Client: The target is SH3 domain-binding glutamic acid-rich-like protein: MVIKVYFSSVTGIPEVNSRQKLLYSILETKQIKYAIVDVSQDSNKDEKEYMIKYATQSGGTKSQPNPEVPFTPQIFNDGVYCGDYNSFEVANELGTLKEFLKING
The starting antibody Fv, numbered sequentially along each chain, is: VH: QVQLVQSGAEVKKPGASVKVSCKASGYTFTRHWLGWFRQAPGQGLEWIGDILVKANLINYNEIFKGKATMTADTSTNTAYMELSSLRSEDTAVYYCSRLDLDLYYDYWGQGTLVTVSS VL: DIQMTQRPDSLSASVGDRVTMSCKSSQSLYLSDYGKNLLTWYQQKPGQPPKLLIYWASNRASGVPDRFSGSGSGTDFTFTISSLQPEDIATYYCQNILDIPETFGQGTKVEIK

Structure prediction before any mutation:
């Protein structure tokens, strides 16, 4: 799978819920193929550890701007880190989403 | 034309269960979050939870965990909400609604009255 | 949980009057990386489901008359009916969409004098 998006179905952190719903919506609207990995599931423990190791953007919120573990959503392409929701949205606004997602080639 | 058609009114005794259905048409059912809501007589609205079939995600309002169970049947484009261990305080109109991809509830079911009386 | 408080609980006005009500949230509803306030306004008449009027605090939904408007940001939001019509008798609700539970205000009931 080319694009992999890390989500958490265990929400309760302000802004994370809306960011995940919006990321999903933009990917659907742009017809981008992706896979969702729910890091709250025990079966995805290795995927969660991979996200934590390589996601360099925190995905922080107003109340928790510098979380110890990166907040979801986090976006990868073939194991290469693309960014958090904020970086994704900036790329979407600028019309550079395919470059952000590393799809050009 | 987007439509959400809910099942008919139910009268139940305390301790029973009820399963409310919400049949979707006019859009790709699996691609949108579907929310469930409650409104007791003369009261405001409460969000119960939501379900997104395509991503296999379900969220519950904590106060409804253990009370409400949401499922869906993609072969009939129908969402379900089951309420267990009914009490008189569960008497309410229950609504389903579609969340637009830009995060607002644009279409609503007609409501299902559930009455719980001894 | 984000608490939503509406004021007033009810109001009574004449046809043609400008009607204003407030909705305050216990936390900001502004999602900065999206640039929107995730606040929705509904109209509800007795025996009917809620009807969407305003989304993103200020965007009018399709088919909604332009006498209905919303404004505000962060924690303080206002809904206005510029010229009250007889068919506007209803209860109006605001809702937080930013976080779960997606809580509502208690409603503002609008009546005609």
């Amino acid at each position: 799978m080319v694009i992999k998006v890390y989500f958490s179905s265990v929400t309760g952190i302000p802004e994370v819920n809306s960011r995940q719903k919006l990321l999903y919506s933009i990917l659907e609207t742009k017809q981008i193929k992706y896979a969702i990995v729910d890091v709250s599931q025990d079966s995805n423990k290795d995927e969660k550890e991979y996200m934590i190791k390589y996601a360099t953007q925190s995905g922080g919120t107003k109340s928790q701007p510098n979380p110890e573990v990166p907040f979801t959503p986090q976006i990868f392409n073939d194991g290469v880190y693309c960014g958090d929701y904020n970086s994704f949205e900036v790329a979407n606004e600028l019309g550079t989403l395919k470059e952000f997602l590393k799809i050009n080639g | 034309q987007v439509q959400l058609v809910q099942s008919g009114a139910e009268v139940k005794k305390p301790g029973a269960s009820v399963k409310v259905s919400c049949k979707a048409s006019g859009y790709t059912f699996t691609r949108h979050w579907l929310g469930w809501f409650r409104q007791a007589p003369g009261q405001g609205l409460e969000w119960i939870g939501d379900i997104l079939v395509k991503a296999n995600l379900i969220n519950y309002n904590e106060i409804f965990k253990g009370k409400a169970t949401m499922t869906a049947d993609t072969s009939t484009n129908t969402a379900y909400m089951e309420l267990s261990s009914l009490r008189s305080e569960d008497t309410a109109v229950y609504y389903c609604s579609r969340l637009d991809l830009d995060l607002y509830y644009d279409y609503w079911g007609q409501g299902t009255l559930v009455t719980v009386s001894s | 949980d984000i608490q939503m408080t509406q004021r007033p609980d009810s109001l009574s006005a004449s046809v043609g009057d400008r009607v204003t009500m407030s909705c305050k949230s216990s936390q900001s509803l502004y999602l900065s990386d999206y640039g929107k306030n995730l606040l929705t306004w509904y109209q509800q008449k007795p025996g009917q489901p809620p009807k969407l009027l305003i989304y993103w605090a200020s965007n009018r939904a399709s088919g909604v008359p332009d006498r209905f408007s919303g404004s505000g940001s962060g924690t303080d939001f206002t809904f206005t009916i510029s010229s009250l019509q007889p068919e506007d008798i209803a209860t109006y609700y605001c809702q937080n969409i930013l976080d779960i539970p997606e809580t509502f205000g208690q409603g503002t009931k609008v009546e005609i004098k």

Consultant: All structures and outcomes here are computed, with effects judged by a predicted interface score and none confirmed by experiment.

Client: What does H:T30I + H:W33E + L:Q27I do?

Consultant: It is inferior to the start by the score. H:Glu33 adds a salt bridge to target Lys21, L:Ile27 packs against target Pro14, and H:Ile30 stays peripheral. Those gains may not repay losing the large ring of H:Trp33, though the swaps cannot be separated.

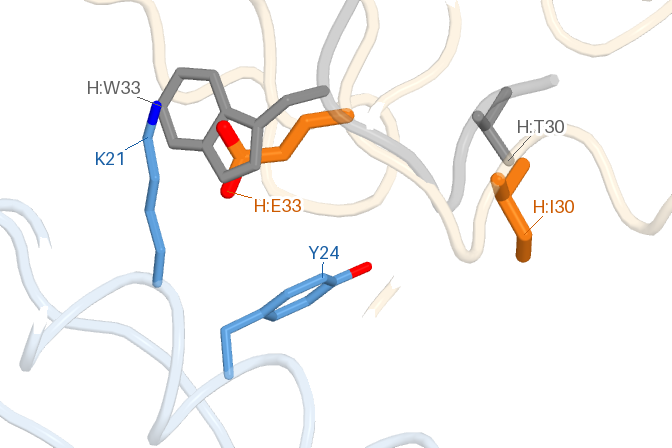
H:W33E and H:T30I are shown near target Lys21 and Tyr24, with old side chains gray, new ones orange and target residues blue. Only one of the repeated predictions is pictured each time, with dashes for its possible hydrogen bonds; only those that persist from model to model count as bonds in the text.

Client: And H:K54T + L:S28D?

Consultant: It scores level with the start. H:Lys54 and H:Arg31 lose their salt bridges to target Glu28, while L:Asp28 forms one with target Lys62, so the changes may cancel.

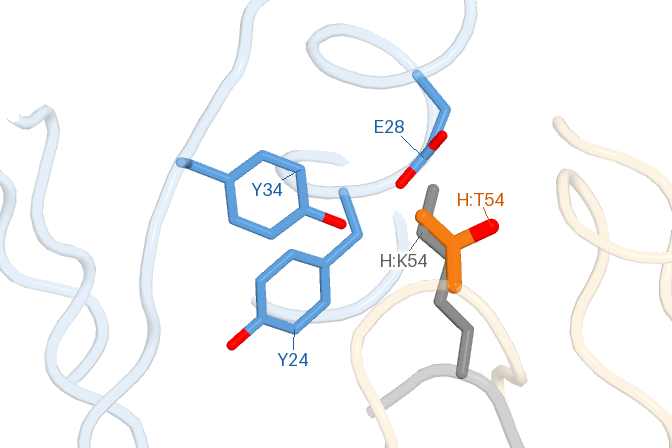
H:K54T is shown with target Tyr24, Glu28 and Tyr34.

Client: How about H:W33Y + L:N59T + L:I100N?

Consultant: That mutant is a poorer predicted binder. H:Tyr33 still lies against target Lys21, and L:Thr59 is off the interface. L:Asn100 gives up the packing on target Thr11, and H:Arg31 loses its salt bridge; either might contribute.

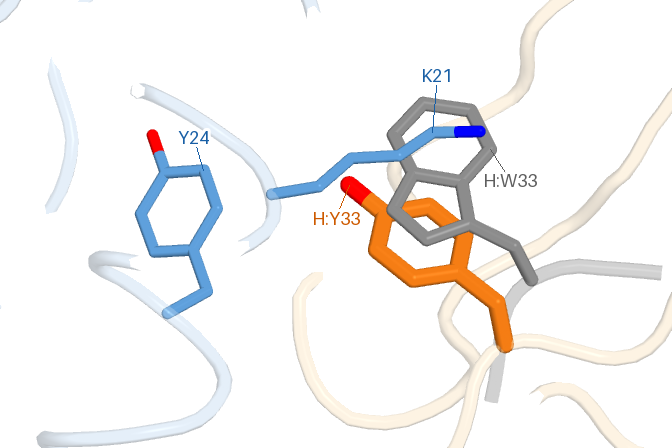
H:W33Y is shown with target Lys21 and Tyr24.

Client: What about H:L101V + L:Y34F?

Consultant: The pair is computed to be unfavorable. H:Val101 keeps the packing on target Ser25 but loses the backbone hydrogen bond to it. L:Phe34 meets target Leu22 as tyrosine did, so neither swap finds a new partner.

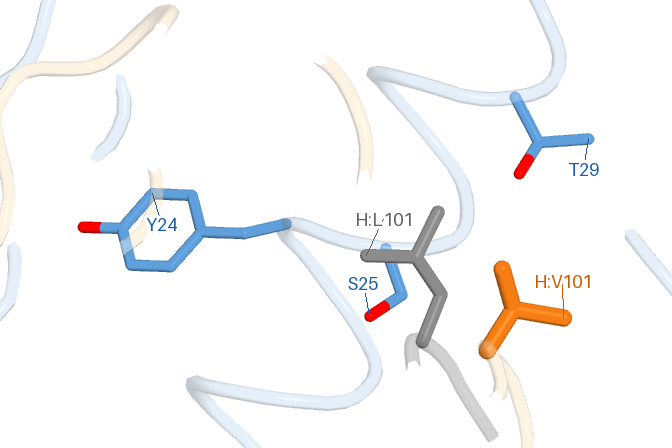
H:L101V is shown with target Tyr24, Ser25 and Thr29.

Client: And H:N59F + H:L101Q + L:I97M?

Consultant: By the score, it is inferior. H:Phe59 gains packing on target Phe7, Ser9 and Lys21, and H:Gln101 trades target Ser25 for a hydrogen bond to Thr29. Lost anchors may outweigh this: L:Met97 lacks the backbone bond to target Ser18, and H:Arg31 loses its salt bridge.

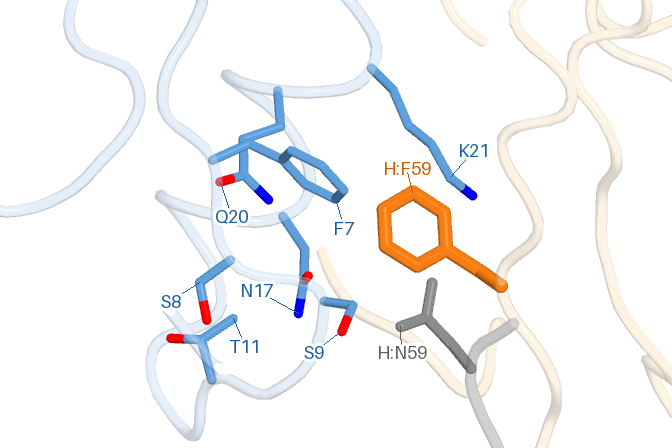
H:N59F is shown with target Phe7, Ser9 and Lys21.

Client: What comes of H:W33F + H:L101P?

Consultant: It is a better predicted binder and becomes the best design so far. H:Phe33 reaches target Tyr24 as well as Lys21. H:Pro101 only grazes the target helix and loses the bond to Ser25, but may stiffen CDR-H3. Either swap could be responsible.

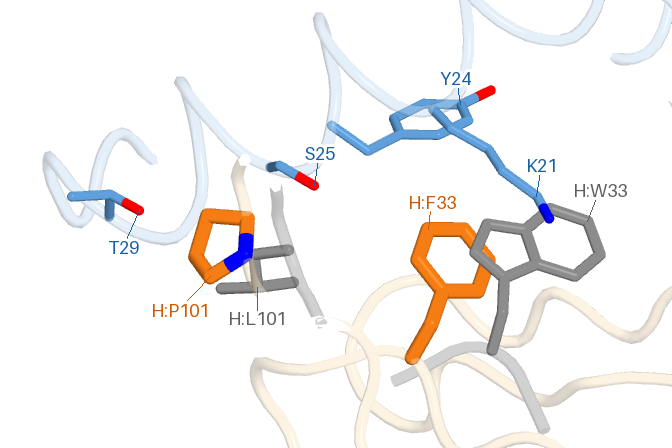
H:L101P and H:W33F are shown with target Lys21, Tyr24, Ser25 and Thr29.

Client: On that design, what does L:D33N do?

Consultant: The score is essentially unchanged, and the swap is not kept. A hydrogen bond to target Asn86 replaces a salt bridge to Arg19, suggesting that this charge is dispensable.

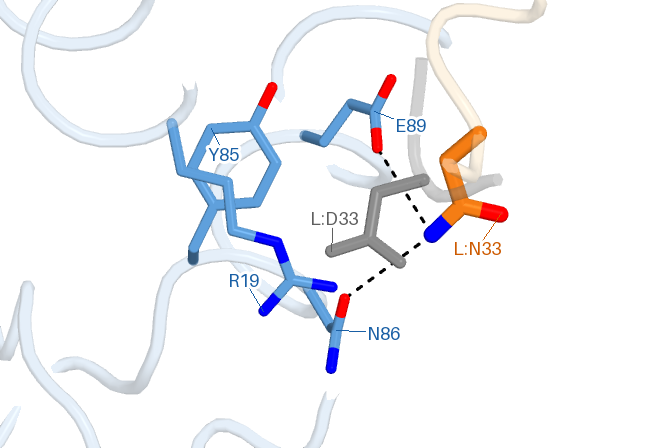
L:D33N is shown with target Arg19, Tyr85, Asn86 and Glu89.

Client: And L:Y34K?

Consultant: It is superior by the score and is carried forward. Like tyrosine, this CDR-L1 lysine rests on target Leu22, but it adds a salt bridge to Glu89. A long hydrocarbon stem with a positive tip seems to suit a hydrophobic spot beside an acid.

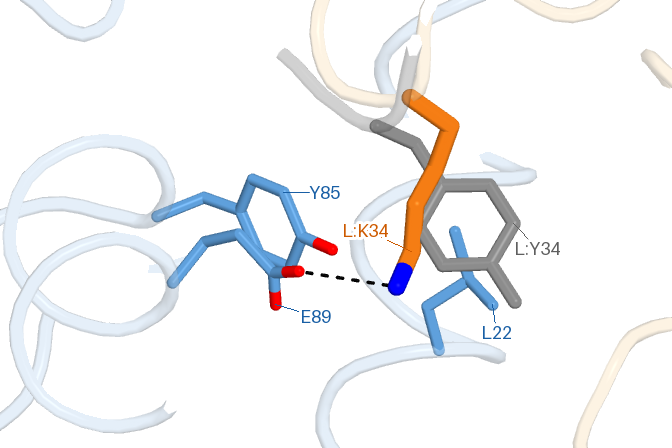
L:Y34K is shown with target Leu22, Tyr85 and Glu89.

Client: How does H:R31S + H:D50S fare?

Consultant: It is a far poorer predicted binder. H:Arg31 was paired with target Glu28, and H:Asp50 with target Lys21. Serine is short and uncharged, and both salt bridges vanish, though their shares of the loss are unknown.

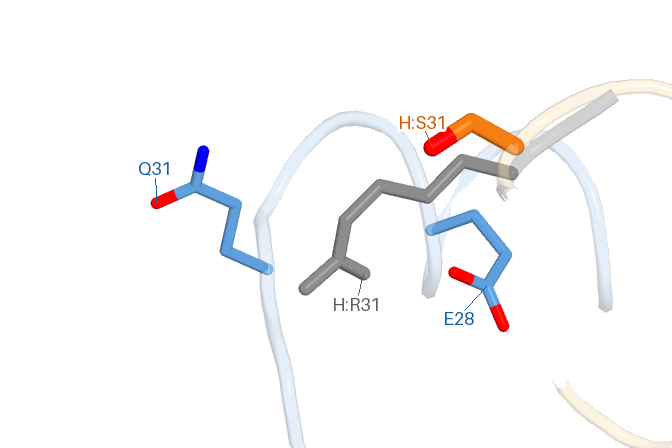
H:R31S is shown with target Glu28 and Gln31.

Client: What about H:Y105L + L:Q27P?

Consultant: It is computed to be neutral and is left behind. H:Tyr105 had no stable target contact and L:Gln27 merely brushed target Pro14, so there was probably little to lose.

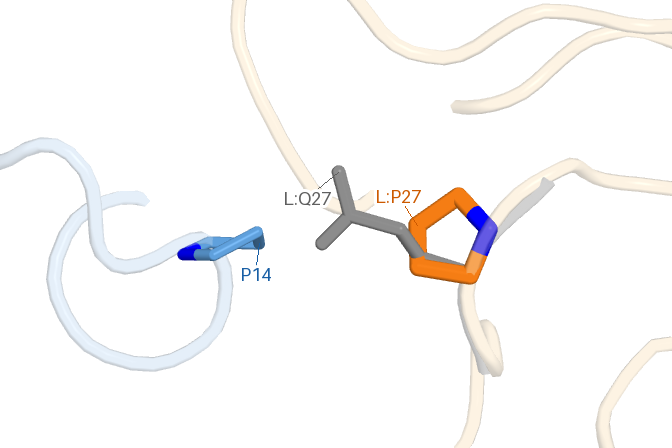
L:Q27P is shown with target Pro14.

Client: And H:L103R?

Consultant: That is computed to be strongly unfavorable. H:Leu103 in CDR-H3 nestles against target Ser18, Lys21 and Leu22, whereas arginine finds no lasting contact. L:Leu98 also loses its backbone bonds to target Asn17 and Ser18. A long cation beside Lys21 probably fits badly and displaces the binder.

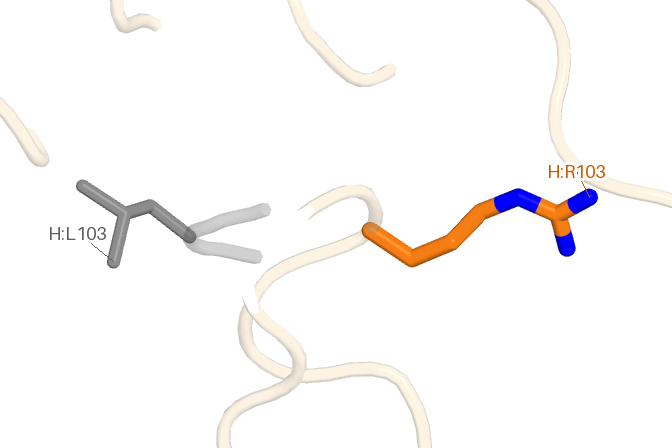
H:L103R is shown with the old binder overlaid on the new pose and no target residue near enough to draw.

Client: What does H:L52V + H:L57R + H:P101N give?

Consultant: A far inferior mutant by the score. H:Leu57 covered target Phe7, Tyr24 and Ile36, but arginine retains only Phe7. H:Val52 still meets target Tyr24, and H:Asn101 hydrogen-bonds to target Ser25. Putting charge on a hydrophobic patch is a plausible cause, though not an isolated one.

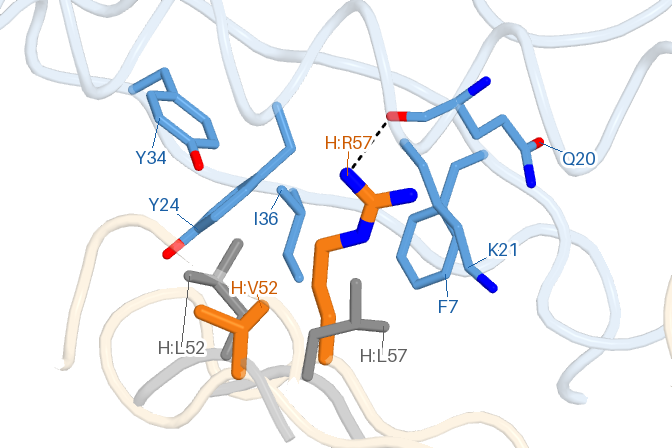
H:L57R and H:L52V are shown with target Phe7, Tyr24 and Ile36.

Client: How about L:L38F + L:L98E + L:I100D?

Consultant: The combination is computed to be favorable and is now the best design so far. The larger L:Phe38 reaches target Leu22. In CDR-L3, L:Glu98 exchanges packing on target Pro14 for hydrogen bonds to the Glu15 backbone and Ser18. L:Asp100, where isoleucine packed on target Asn17, hydrogen-bonds to Thr11 and Asn17 and pairs with Lys21. Acids may suit this helix start, where backbone amides are exposed, but the credit belongs to the group.

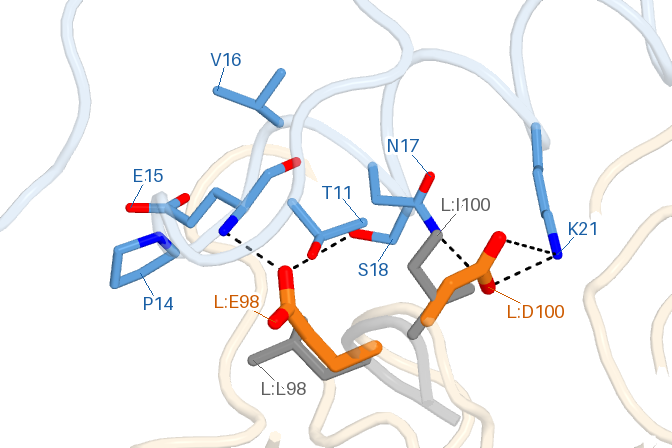
L:L98E and L:I100D are shown with target Thr11, Glu15, Asn17, Ser18 and Lys21.

Client: And L:E98N from there?

Consultant: Predicted binding is poorer. Asparagine still bonds to target Ser18, but the link to the Glu15 backbone goes, as do the bonds from L:Ser32 to that residue. Glutamate's reach or charge appears to matter.

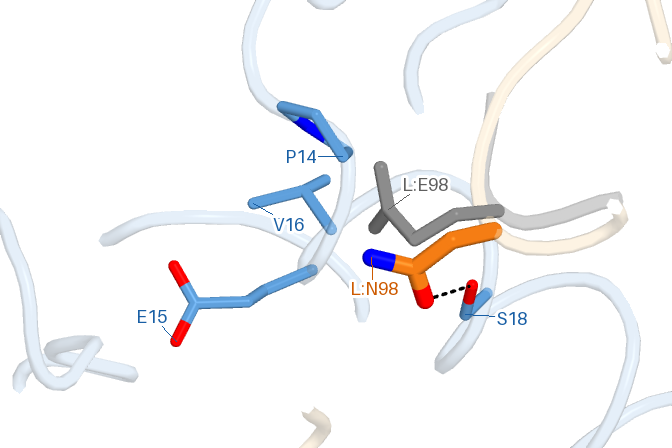
L:E98N is shown with target Pro14, Glu15, Val16 and Ser18.

Client: What about H:D50Y?

Consultant: The score rates it inferior. Tyrosine packs against target Lys21 in place of the salt bridge, and H:Leu52 loses its contact with target Tyr24. A small acid seems to fit better than a bulky ring.

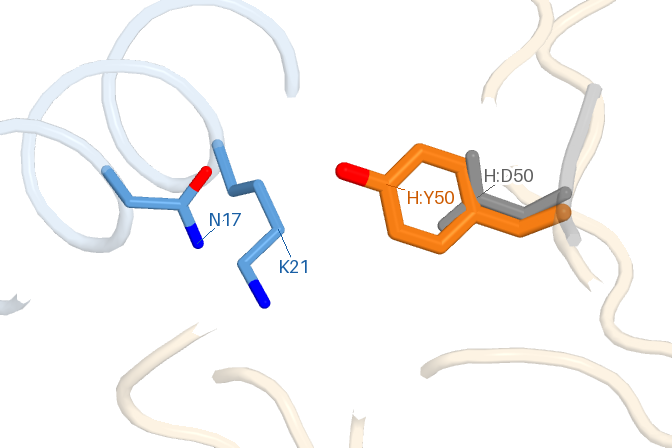
H:D50Y is shown with target Asn17 and Lys21.

Client: And L:K34Y + L:D100N?

Consultant: It is a much poorer predicted binder. L:Tyr34 keeps the packing but cannot form the salt bridge to target Glu89. L:Asn100 loses the one to target Lys21, along with the hydrogen bonds to Thr11 and Asn17. Both charges may count, though only the lysine has been compared on its own.

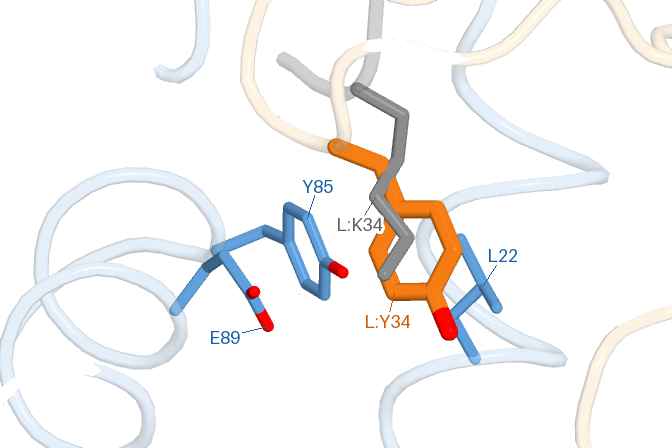
L:K34Y is shown with target Leu22, Tyr85 and Glu89.

Client: Which design is best overall?

Consultant: The one carrying H:W33F + H:L101P + L:Y34K + L:L38F + L:L98E + L:I100D, a far better predicted binder than the start, with a confidently modelled interface: VH: QVQLVQSGAEVKKPGASVKVSCKASGYTFTRHFLGWFRQAPGQGLEWIGDILVKANLINYNEIFKGKATMTADTSTNTAYMELSSLRSEDTAVYYCSRLDPDLYYDYWGQGTLVTVSS VL: DIQMTQRPDSLSASVGDRVTMSCKSSQSLYLSDKGKNFLTWYQQKPGQPPKLLIYWASNRASGVPDRFSGSGSGTDFTFTISSLQPEDIATYYCQNIEDDPETFGQGTKVEIK

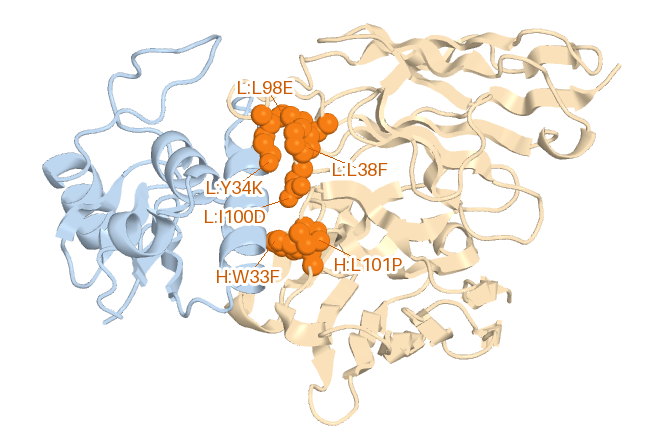
The final complex is shown with the target pale blue, the binder pale orange and side chains that differ from the start as orange spheres.

Client: What does this target want from a binder?

Consultant: The predictions favor nonpolar packing along the target helix from Ser18 to Tyr24, with matched charges around it. H:Leu103 covers target Ser18, Lys21 and Leu22. H:Phe33, H:Leu52 and H:Leu57 surround target Tyr24, with H:Leu57 extending to Phe7 and Ile36. H:Pro101 and L:Phe38 belong to favorable combinations, but their separate worth is unknown.

Target Lys21 is met by acids at H:Asp50, L:Asp100 and L:Glu102, and the helix start by the long acid L:Glu98. Target Glu89 and Glu28 are met by the cations L:Lys34 and H:Arg31.

The predictions disfavor arginine in place of H:Leu103, a ring in place of H:Asp50, and a shorter amide in place of L:Glu98. Combined swaps also caution against charging H:Leu57 or stripping away several salt bridges at once. Extra contacts alone do not ensure better predicted binding.